# Minibinder substitutions against a PqqD family protein

The target is a PqqD family protein from Ignavibacteria.

Target sequence: MNRLNKLAVNSEGFIFDPTTGDSYTVNPTGLFIINSLREGKEIDQIAEELSKEFEETPEEISSDISDFITHLNTYNIY

Starting binder: SSSLERAEARALFQRLKEALEETLREMREEGFDVDDPTFVKKAEALLRFMEQEPALAVEVLEEAVEDFKRTGKNPMLLVLYQRILEKVRQ

Predicted structure:
């Protein structure tokens, strides 16, 4: 189930889910991932774009994306 | 954004905050358990969002109300959001 487009996301990394009333905060990497997913980008494309935007190794980028997706699944968002 | 846009956003936030506070008082008087810790956390999250993004908050709450009416889910949040919107529209 994909509820990403129902989230209210601001540029500071504050995320409000109006359908549950819950909120979350994300770091700049997480904010980039969630905005990219909301735009319909593929995971591979996101990883490529992150390697250009942030100072992380390919292994760290892949790990960061995997961790973020796991958290989204935990909250039944992705 | 312009100085005028920021002033309008602060004014809208104040209206939303007052609407939230009045709605919570009304709900408590009507027997809703607005002091439940989970609900309190959700009201606090809403207040924080309204402060940061007041215009977006109105849009988002309007969409959530329509979703709750369609699905029958989250009746306590429906009451909260709908009454805030009614007060702000005045």
């Amino acid at each position: 189930m994909n509820r990403l487009n129902k989230l209210a996301v601001n540029s500071e990394g504050f995320i409000f889910d109006p359908t549950t009333g819950d909120s979350y905060t994300v770091n700049p990497t997480g904010l980039f991932i969630i905005n990219s997913l909301r735009e319909g980008k593929e995971i591979d494309q996101i990883a490529e774009e992150l390697s250009k935007e942030f100072e992380e190794t390919p292994e760290e980028i892949s790990s960061d994306i995997s961790d973020f997706i796991t958290h989204l699944n935990t909250y039944n968002i992705y | 954004s312009s100085s005028l846009e920021r002033a309008e956003a602060r004014a809208l936030f104040q209206r939303l905050k007052e609407a939230l506070e009045e709605t919570l008082r009304e709900m408590r008087e009507e027997g809703f358990d607005v002091d439940d810790p989970t609900f309190v956390k959700k009201a606090e999250a809403l207040l924080r969002f309204m402060e940061q993004e007041p215009a977006l908050a109105v849009e988002v709450l309007e969409e959530a109300v329509e979703d709750f009416k369609r699905t029958g889910k989250n009746p306590m949040l429906l009451v909260l959001y709908q009454r805030i919107l009614e007060k702000v529209r005045q």

All structures and binding effects here are computed, and only experiments could confirm them.

## Ala64 to Arg, Tyr81 to Asn

Binder Ala64 and Tyr81 both touch target Pro18, and Tyr81 also hydrogen-bonds to its backbone. With both replaced, predicted binding is much weaker, and the model finds no reliable placement. Arginine may crowd the proline, while asparagine is probably too short to stand in for tyrosine.

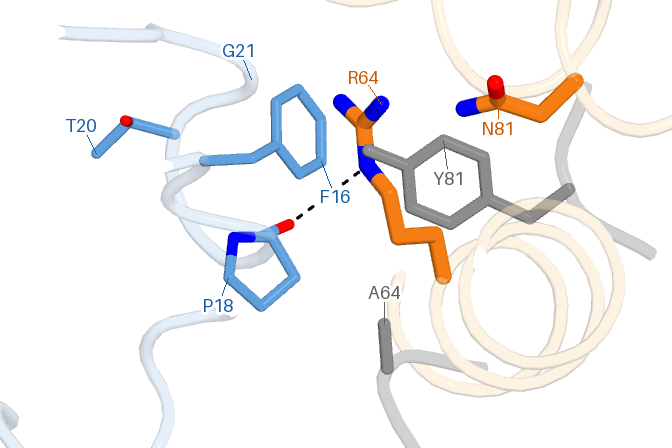
Ala64 to Arg and Tyr81 to Asn near target Pro18, with old side chains gray, new ones orange and target residues blue. These views use one predicted model apiece and draw its polar contacts as dashes; only those that persist from model to model count as bonds in the text.

## Leu46 to Phe, Phe49 to Ile

In helix 2 of the starting binder, still the parent, Leu46 touches target Phe16, and Phe49 covers target Ala8, Phe14 and Phe16. The design is predicted to bind worse. Both new residues keep those partners, and binder Leu56 gains target Ala8, but binder Gln52 loses target Phe14 and binder Leu77 loses target Thr20. Reshaping this hydrophobic cluster may disturb its surroundings.

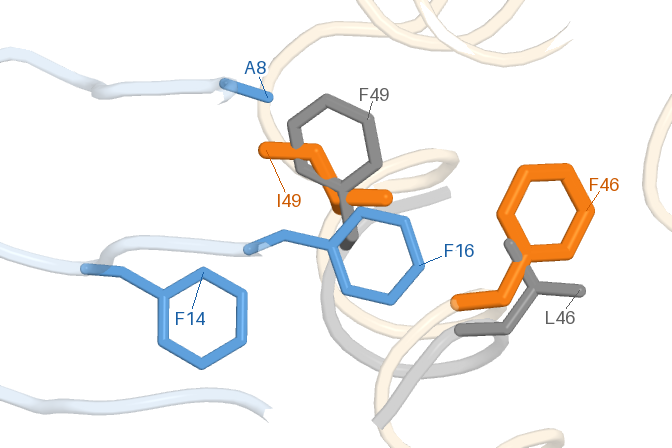
Leu46 to Phe and Phe49 to Ile beside target Ala8, Phe14 and Phe16.

## Gln52 to Ile, Glu53 to Trp

Binder Gln52 hydrogen-bonds to target Asn10 and touches target Phe14, while Glu53, in the following loop, rests against that same asparagine. This design is far less likely to bind, by the model, and has no dependable pose. Two hydrophobic residues, one very bulky, may suit this polar edge poorly.

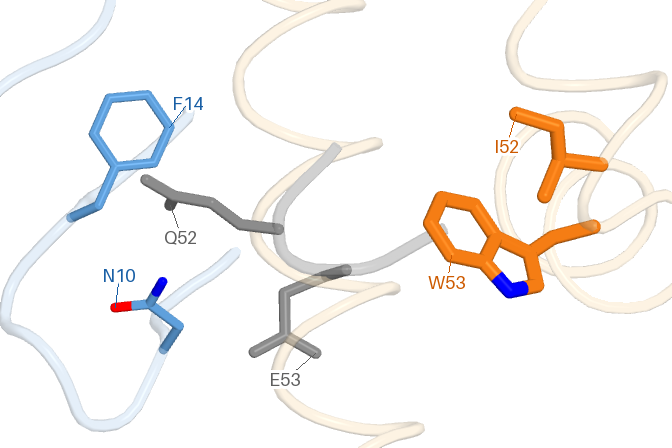
Gln52 to Ile and Glu53 to Trp near target Asn10 and Phe14, overlaid on the parent's pose.

## Glu53 to Leu, Val60 to Trp

Binder Glu53 touches target Asn10, and Val60, in helix 3, meets target Pro18. The pair is expected to hurt badly. No convincing complex forms, perhaps because tryptophan overfills the valine's space, though the leucine could also contribute.

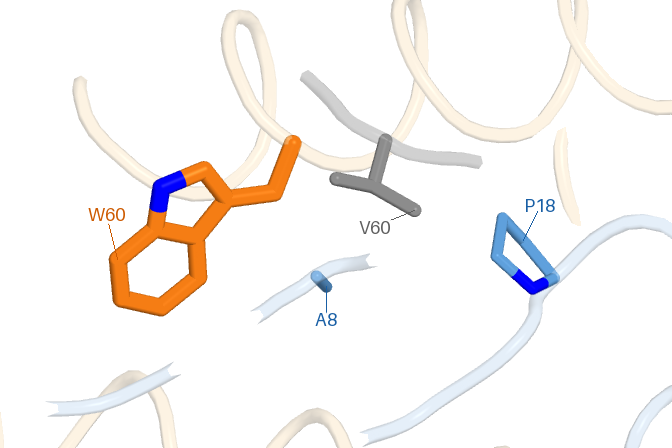
Val60 to Trp near target Ala8 and Pro18, overlaid on the parent's pose.

## Phe49 to Pro

This substitution replaces the binder ring lying across target Ala8, Phe14 and Phe16. Predicted binding is far weaker, with no trustworthy pose. Proline offers less hydrophobic surface and lacks a backbone NH, so it probably disrupts helix 2 as well.

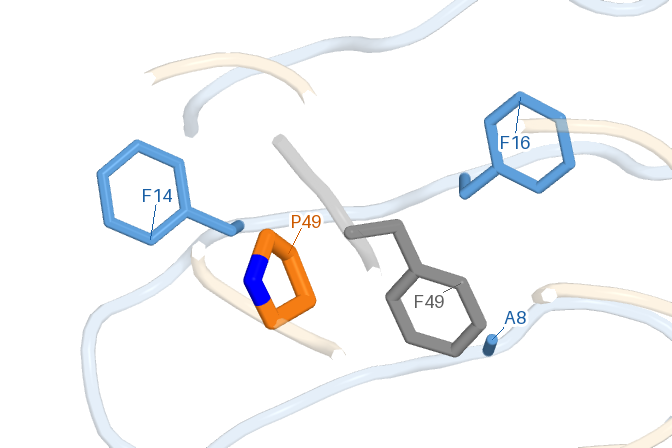
Phe49 to Pro beside target Ala8, Phe14 and Phe16.

## Ala45 to Glu, Asn74 to Asp

Binder Ala45 sits against target Phe16, and Asn74, in a loop, hydrogen-bonds to the backbone of target Thr19. The design is predicted to bind much worse and cannot be placed with confidence. Either change could be responsible: glutamate pushes a charge against an aromatic ring, and aspartate cannot donate a hydrogen bond as asparagine can.

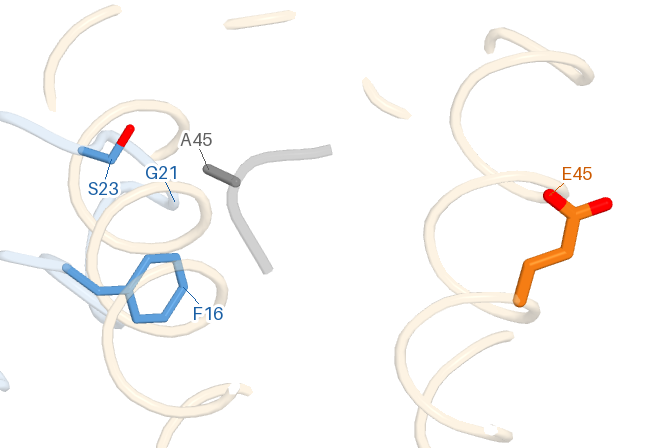
Ala45 to Glu near target Phe16, Gly21 and Ser23, overlaid on the parent's pose.

## Leu4 to Ala, Glu53 to Asp

Binder Leu4, in helix 1, has no steady target contact, whereas Glu53 touches target Asn10. Predicted binding is about the same, and the parent stays. Neither new residue keeps a steady contact, suggesting that the glutamate's contact is dispensable.

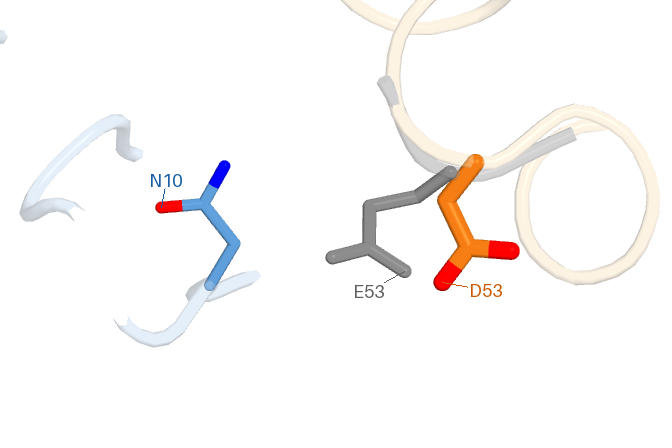
Glu53 to Asp near target Asn10.

## Lys42 to Arg, Arg48 to Glu

Binder Lys42 forms a salt bridge with target Asp22, hydrogen-bonds to the target Thr20 backbone and touches target Gly21. Binder Arg48 lies against target Phe14. The design is about as likely to bind, by the model, and is not carried forward.

The pose shifts, however. Arg42 now lies against target Phe14 and Phe16 and hydrogen-bonds to the Gly21 backbone, while Glu48 only grazes target Val9 and Asn10. Binder residues 45, 46 and 49 leave target Phe16, and binder Lys41 and Ala45 pick up target Phe14. The new contacts apparently offset the lost ones.

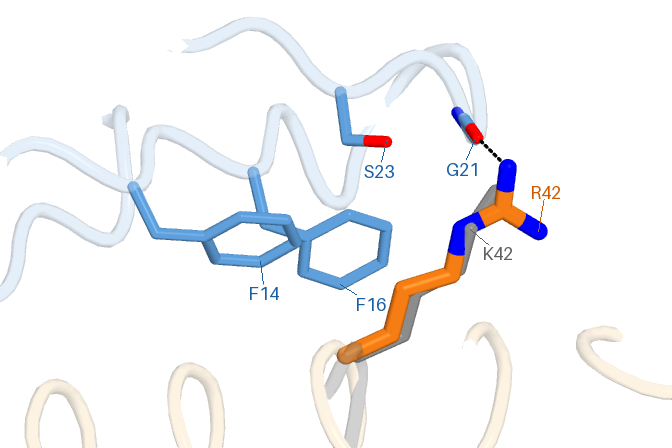
Lys42 to Arg near target Phe14, Phe16 and Gly21, with the old binder overlaid on the new pose.

## Glu51 to Arg

Binder Glu51 is in helix 2 but has no steady target contact. Reversing its charge is expected to make little difference, so the parent is kept. Arginine finds no lasting partner on the target either, which probably explains the tolerance.

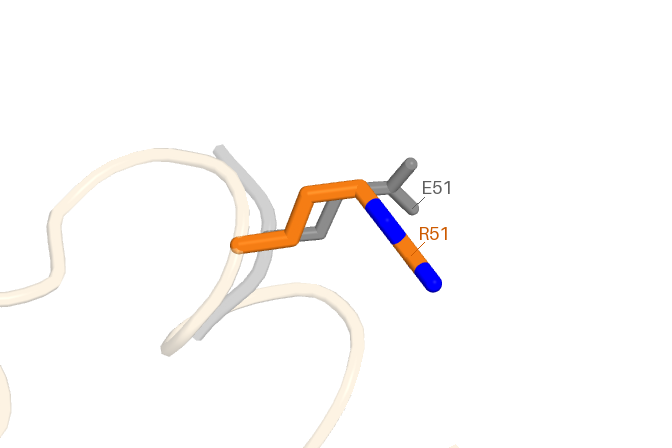
Glu51 to Arg, with no target residue close enough to show.

## Phe49 to Asp

Here an acid replaces the binder ring that touches target Ala8, Phe14 and Phe16. Predicted binding is much weaker, and the pose becomes uncertain. Burying a carboxylate against nonpolar side chains would strip away its water with little compensation.

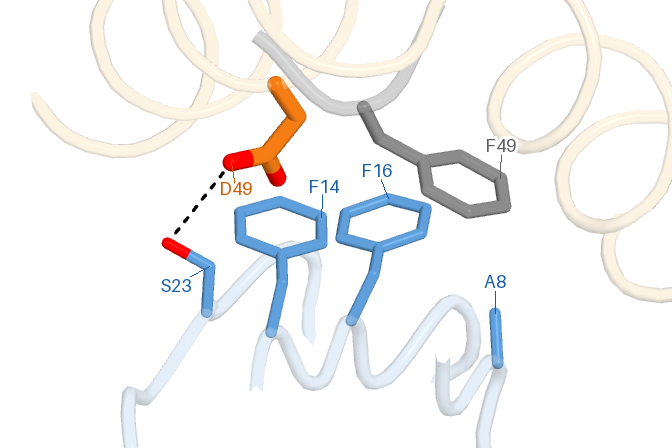
Phe49 to Asp near target Ala8, Phe14, Phe16 and Ser23.

## Glu53 to Asp

The binder glutamate touching target Asn10 is now shortened on its own. Predicted binding is essentially unchanged, and the parent stays. The contact again disappears, supporting the idea that it contributes little.

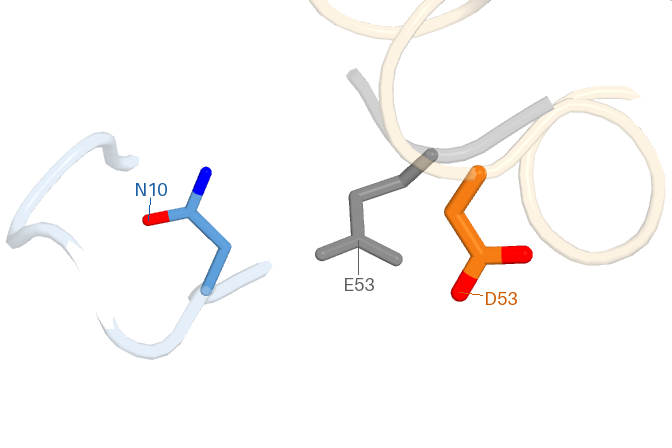
Glu53 to Asp beside target Asn10.

## Ala55 to Phe

Binder Ala55, in helix 3, makes no steady contact with the target. The design is predicted to bind better and becomes the parent. Phe55 has no steady target contact either, so the contacts do not explain the gain.

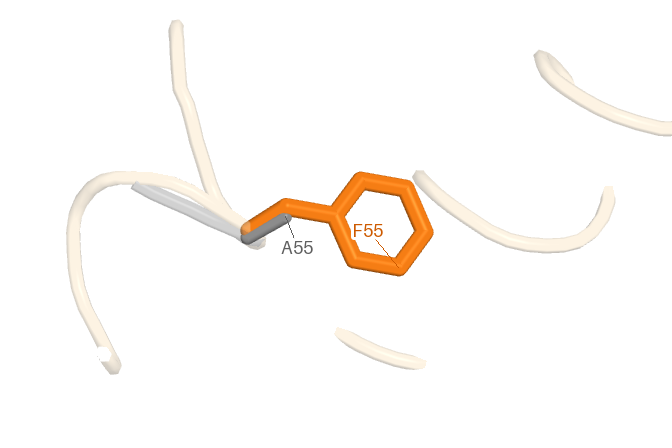
Ala55 to Phe, with no target residue within drawing range.

## Leu46 to Arg, Phe68 to Ala

In the new parent, Leu46 touches target Phe16, and Phe68, in helix 3, touches target Thr19. Changing both is expected to hurt severely, and no reliable pose remains. A charge entering the hydrophobic cluster and the loss of a large ring are both plausible causes.

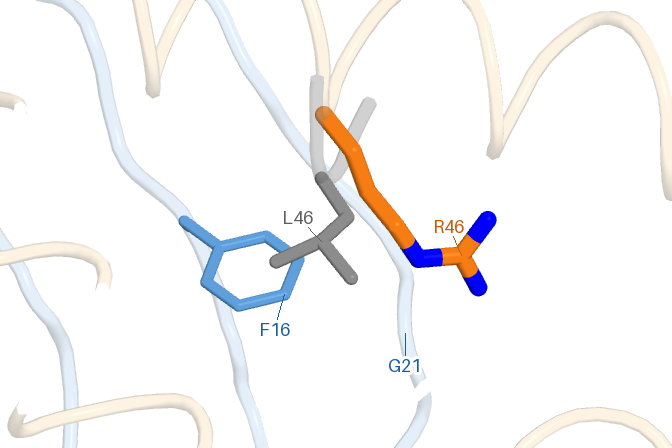
Leu46 to Arg near target Phe16 and Gly21.

## Phe49 to Ile, Gln52 to Val

Binder Phe49 covers target Ala8, Phe14 and Phe16, while Gln52 hydrogen-bonds to target Asn10 and touches target Phe14. Predicted binding is stronger, and both substitutions join Phe55 in the parent.

Ile49 keeps the ring's partners, while Val52 gives up the hydrogen bond and only brushes Asn10 and Phe14. Relative to the previous parent, binder Leu56 gains target Ala8, and binder Ala64 gains target Pro18. Smaller side chains may let helix 3 settle closer, though neither substitution can be credited alone. Ile49 fared worse alongside Phe46, so its effect probably depends on its neighbors.

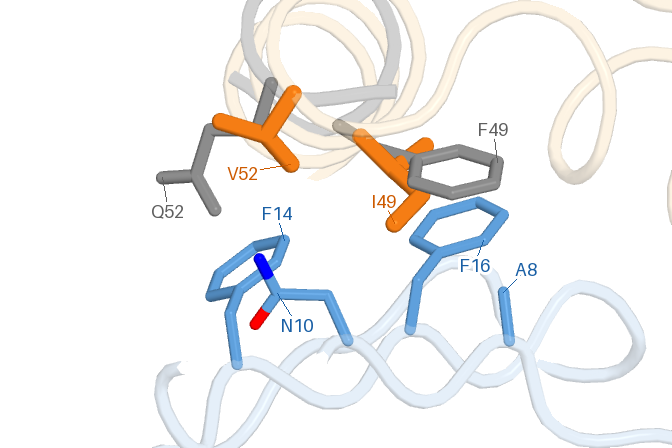
Phe49 to Ile and Gln52 to Val near target Ala8, Asn10, Phe14 and Phe16.

## Ala64 to Gly

The methyl group of binder Ala64 rests on target Pro18. Without it, the design is far less likely to bind, by the model. Glycine hardly reaches the proline, binder Asp67 loses its salt bridge to target Lys6, and binder Leu77 leaves target Thr20. New contacts from binder Val60 to target Phe16 and from Asp67 to target Thr19 evidently do not compensate. Glycine may both leave a gap and loosen helix 3.

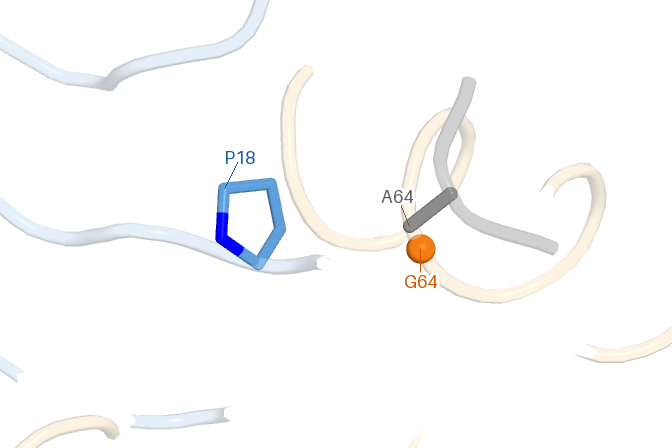
Ala64 to Gly beside target Pro18.

## Arg48 to Gln, Leu56 to Ile

Binder Arg48 lies against target Phe14, and Leu56 touches target Ala8. The design is predicted to bind much worse. Gln48 instead hydrogen-bonds to the backbone of target Val9, and Ile56 merely grazes target Lys6. Losing both packing contacts probably outweighs the new bond.

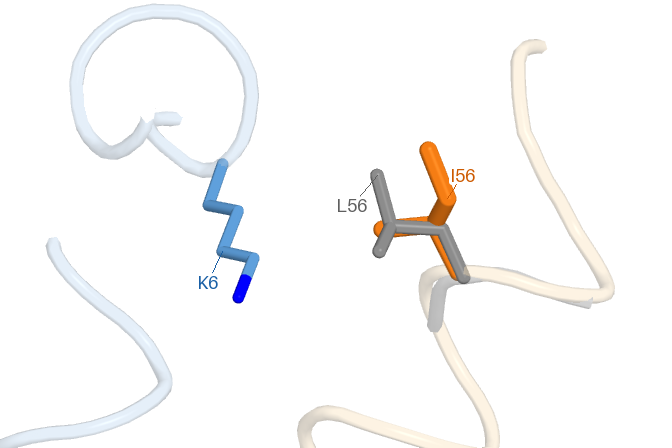
Leu56 to Ile near target Lys6, with the old binder overlaid on the new pose.

## Val52 to His, Val60 to Phe

Binder Val52 brushes target Asn10 and Phe14, while Val60 touches target Ala8 and Pro18. Predicted binding is far weaker. His52 only skims target Asn10 and Glu12, and Phe60 adds target Lys6 and Leu7 to the valine's partners. However, binder Asp67 loses its salt bridge, Leu77 leaves target Thr20, and Tyr81 no longer packs against target Pro18. The larger ring may wedge the surfaces apart, although histidine's share is unknown.

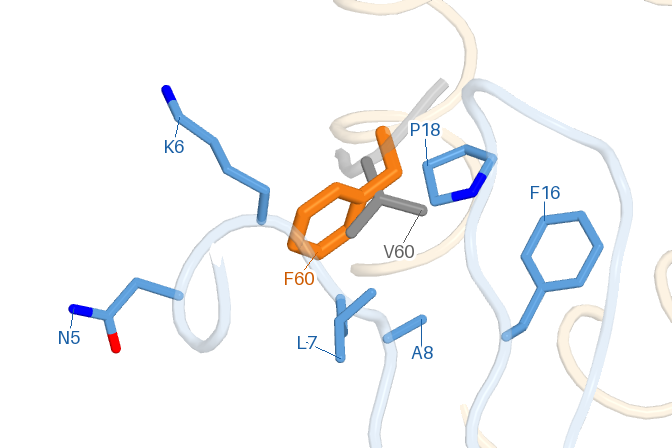
Val60 to Phe near target Lys6, Leu7, Ala8 and Pro18.

## What this target wants

The best design carries Phe49 to Ile, Gln52 to Val and Ala55 to Phe, and is predicted to bind far better than the starting binder.

Final binder: SSSLERAEARALFQRLKEALEETLREMREEGFDVDDPTFVKKAEALLRIMEVEPFLAVEVLEEAVEDFKRTGKNPMLLVLYQRILEKVRQ

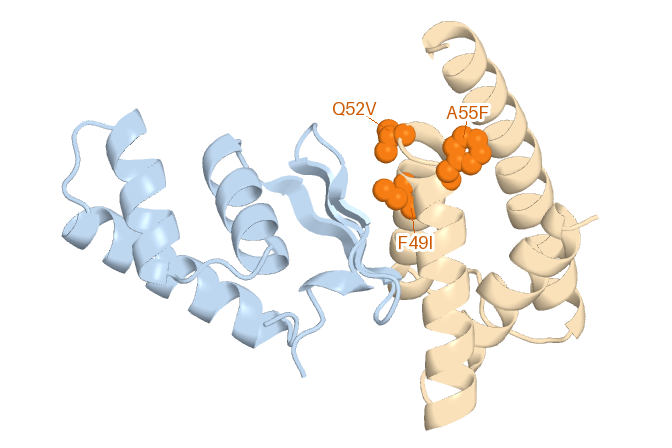
The final complex, with the target pale blue, the binder pale orange and the substituted side chains as orange spheres.

The predictions favor a closely fitted hydrophobic surface over target Ala8, Phe14 and Phe16, supplied by binder Ala45, Leu46, Ile49 and Leu56, with Arg48 alongside. Around target Pro18, they favor compact Val60 and Ala64, plus Tyr81 for packing and a backbone hydrogen bond. Binder Phe68 and Leu77 cover target Thr19 and Thr20.

The favored design also keeps backbone hydrogen bonds from binder Lys42 and Asn74, and salt bridges from Lys42 to target Asp22 and from Asp67 to target Lys6. Binder positions 51 and 53 tolerate arginine and aspartate respectively, and Phe55 is favored without a steady target contact.

The predictions argue directly against proline or aspartate at binder position 49 and glycine at 64. Paired substitutions also suggest avoiding charges at 45 and 46, and bulky side chains at 60 and 64.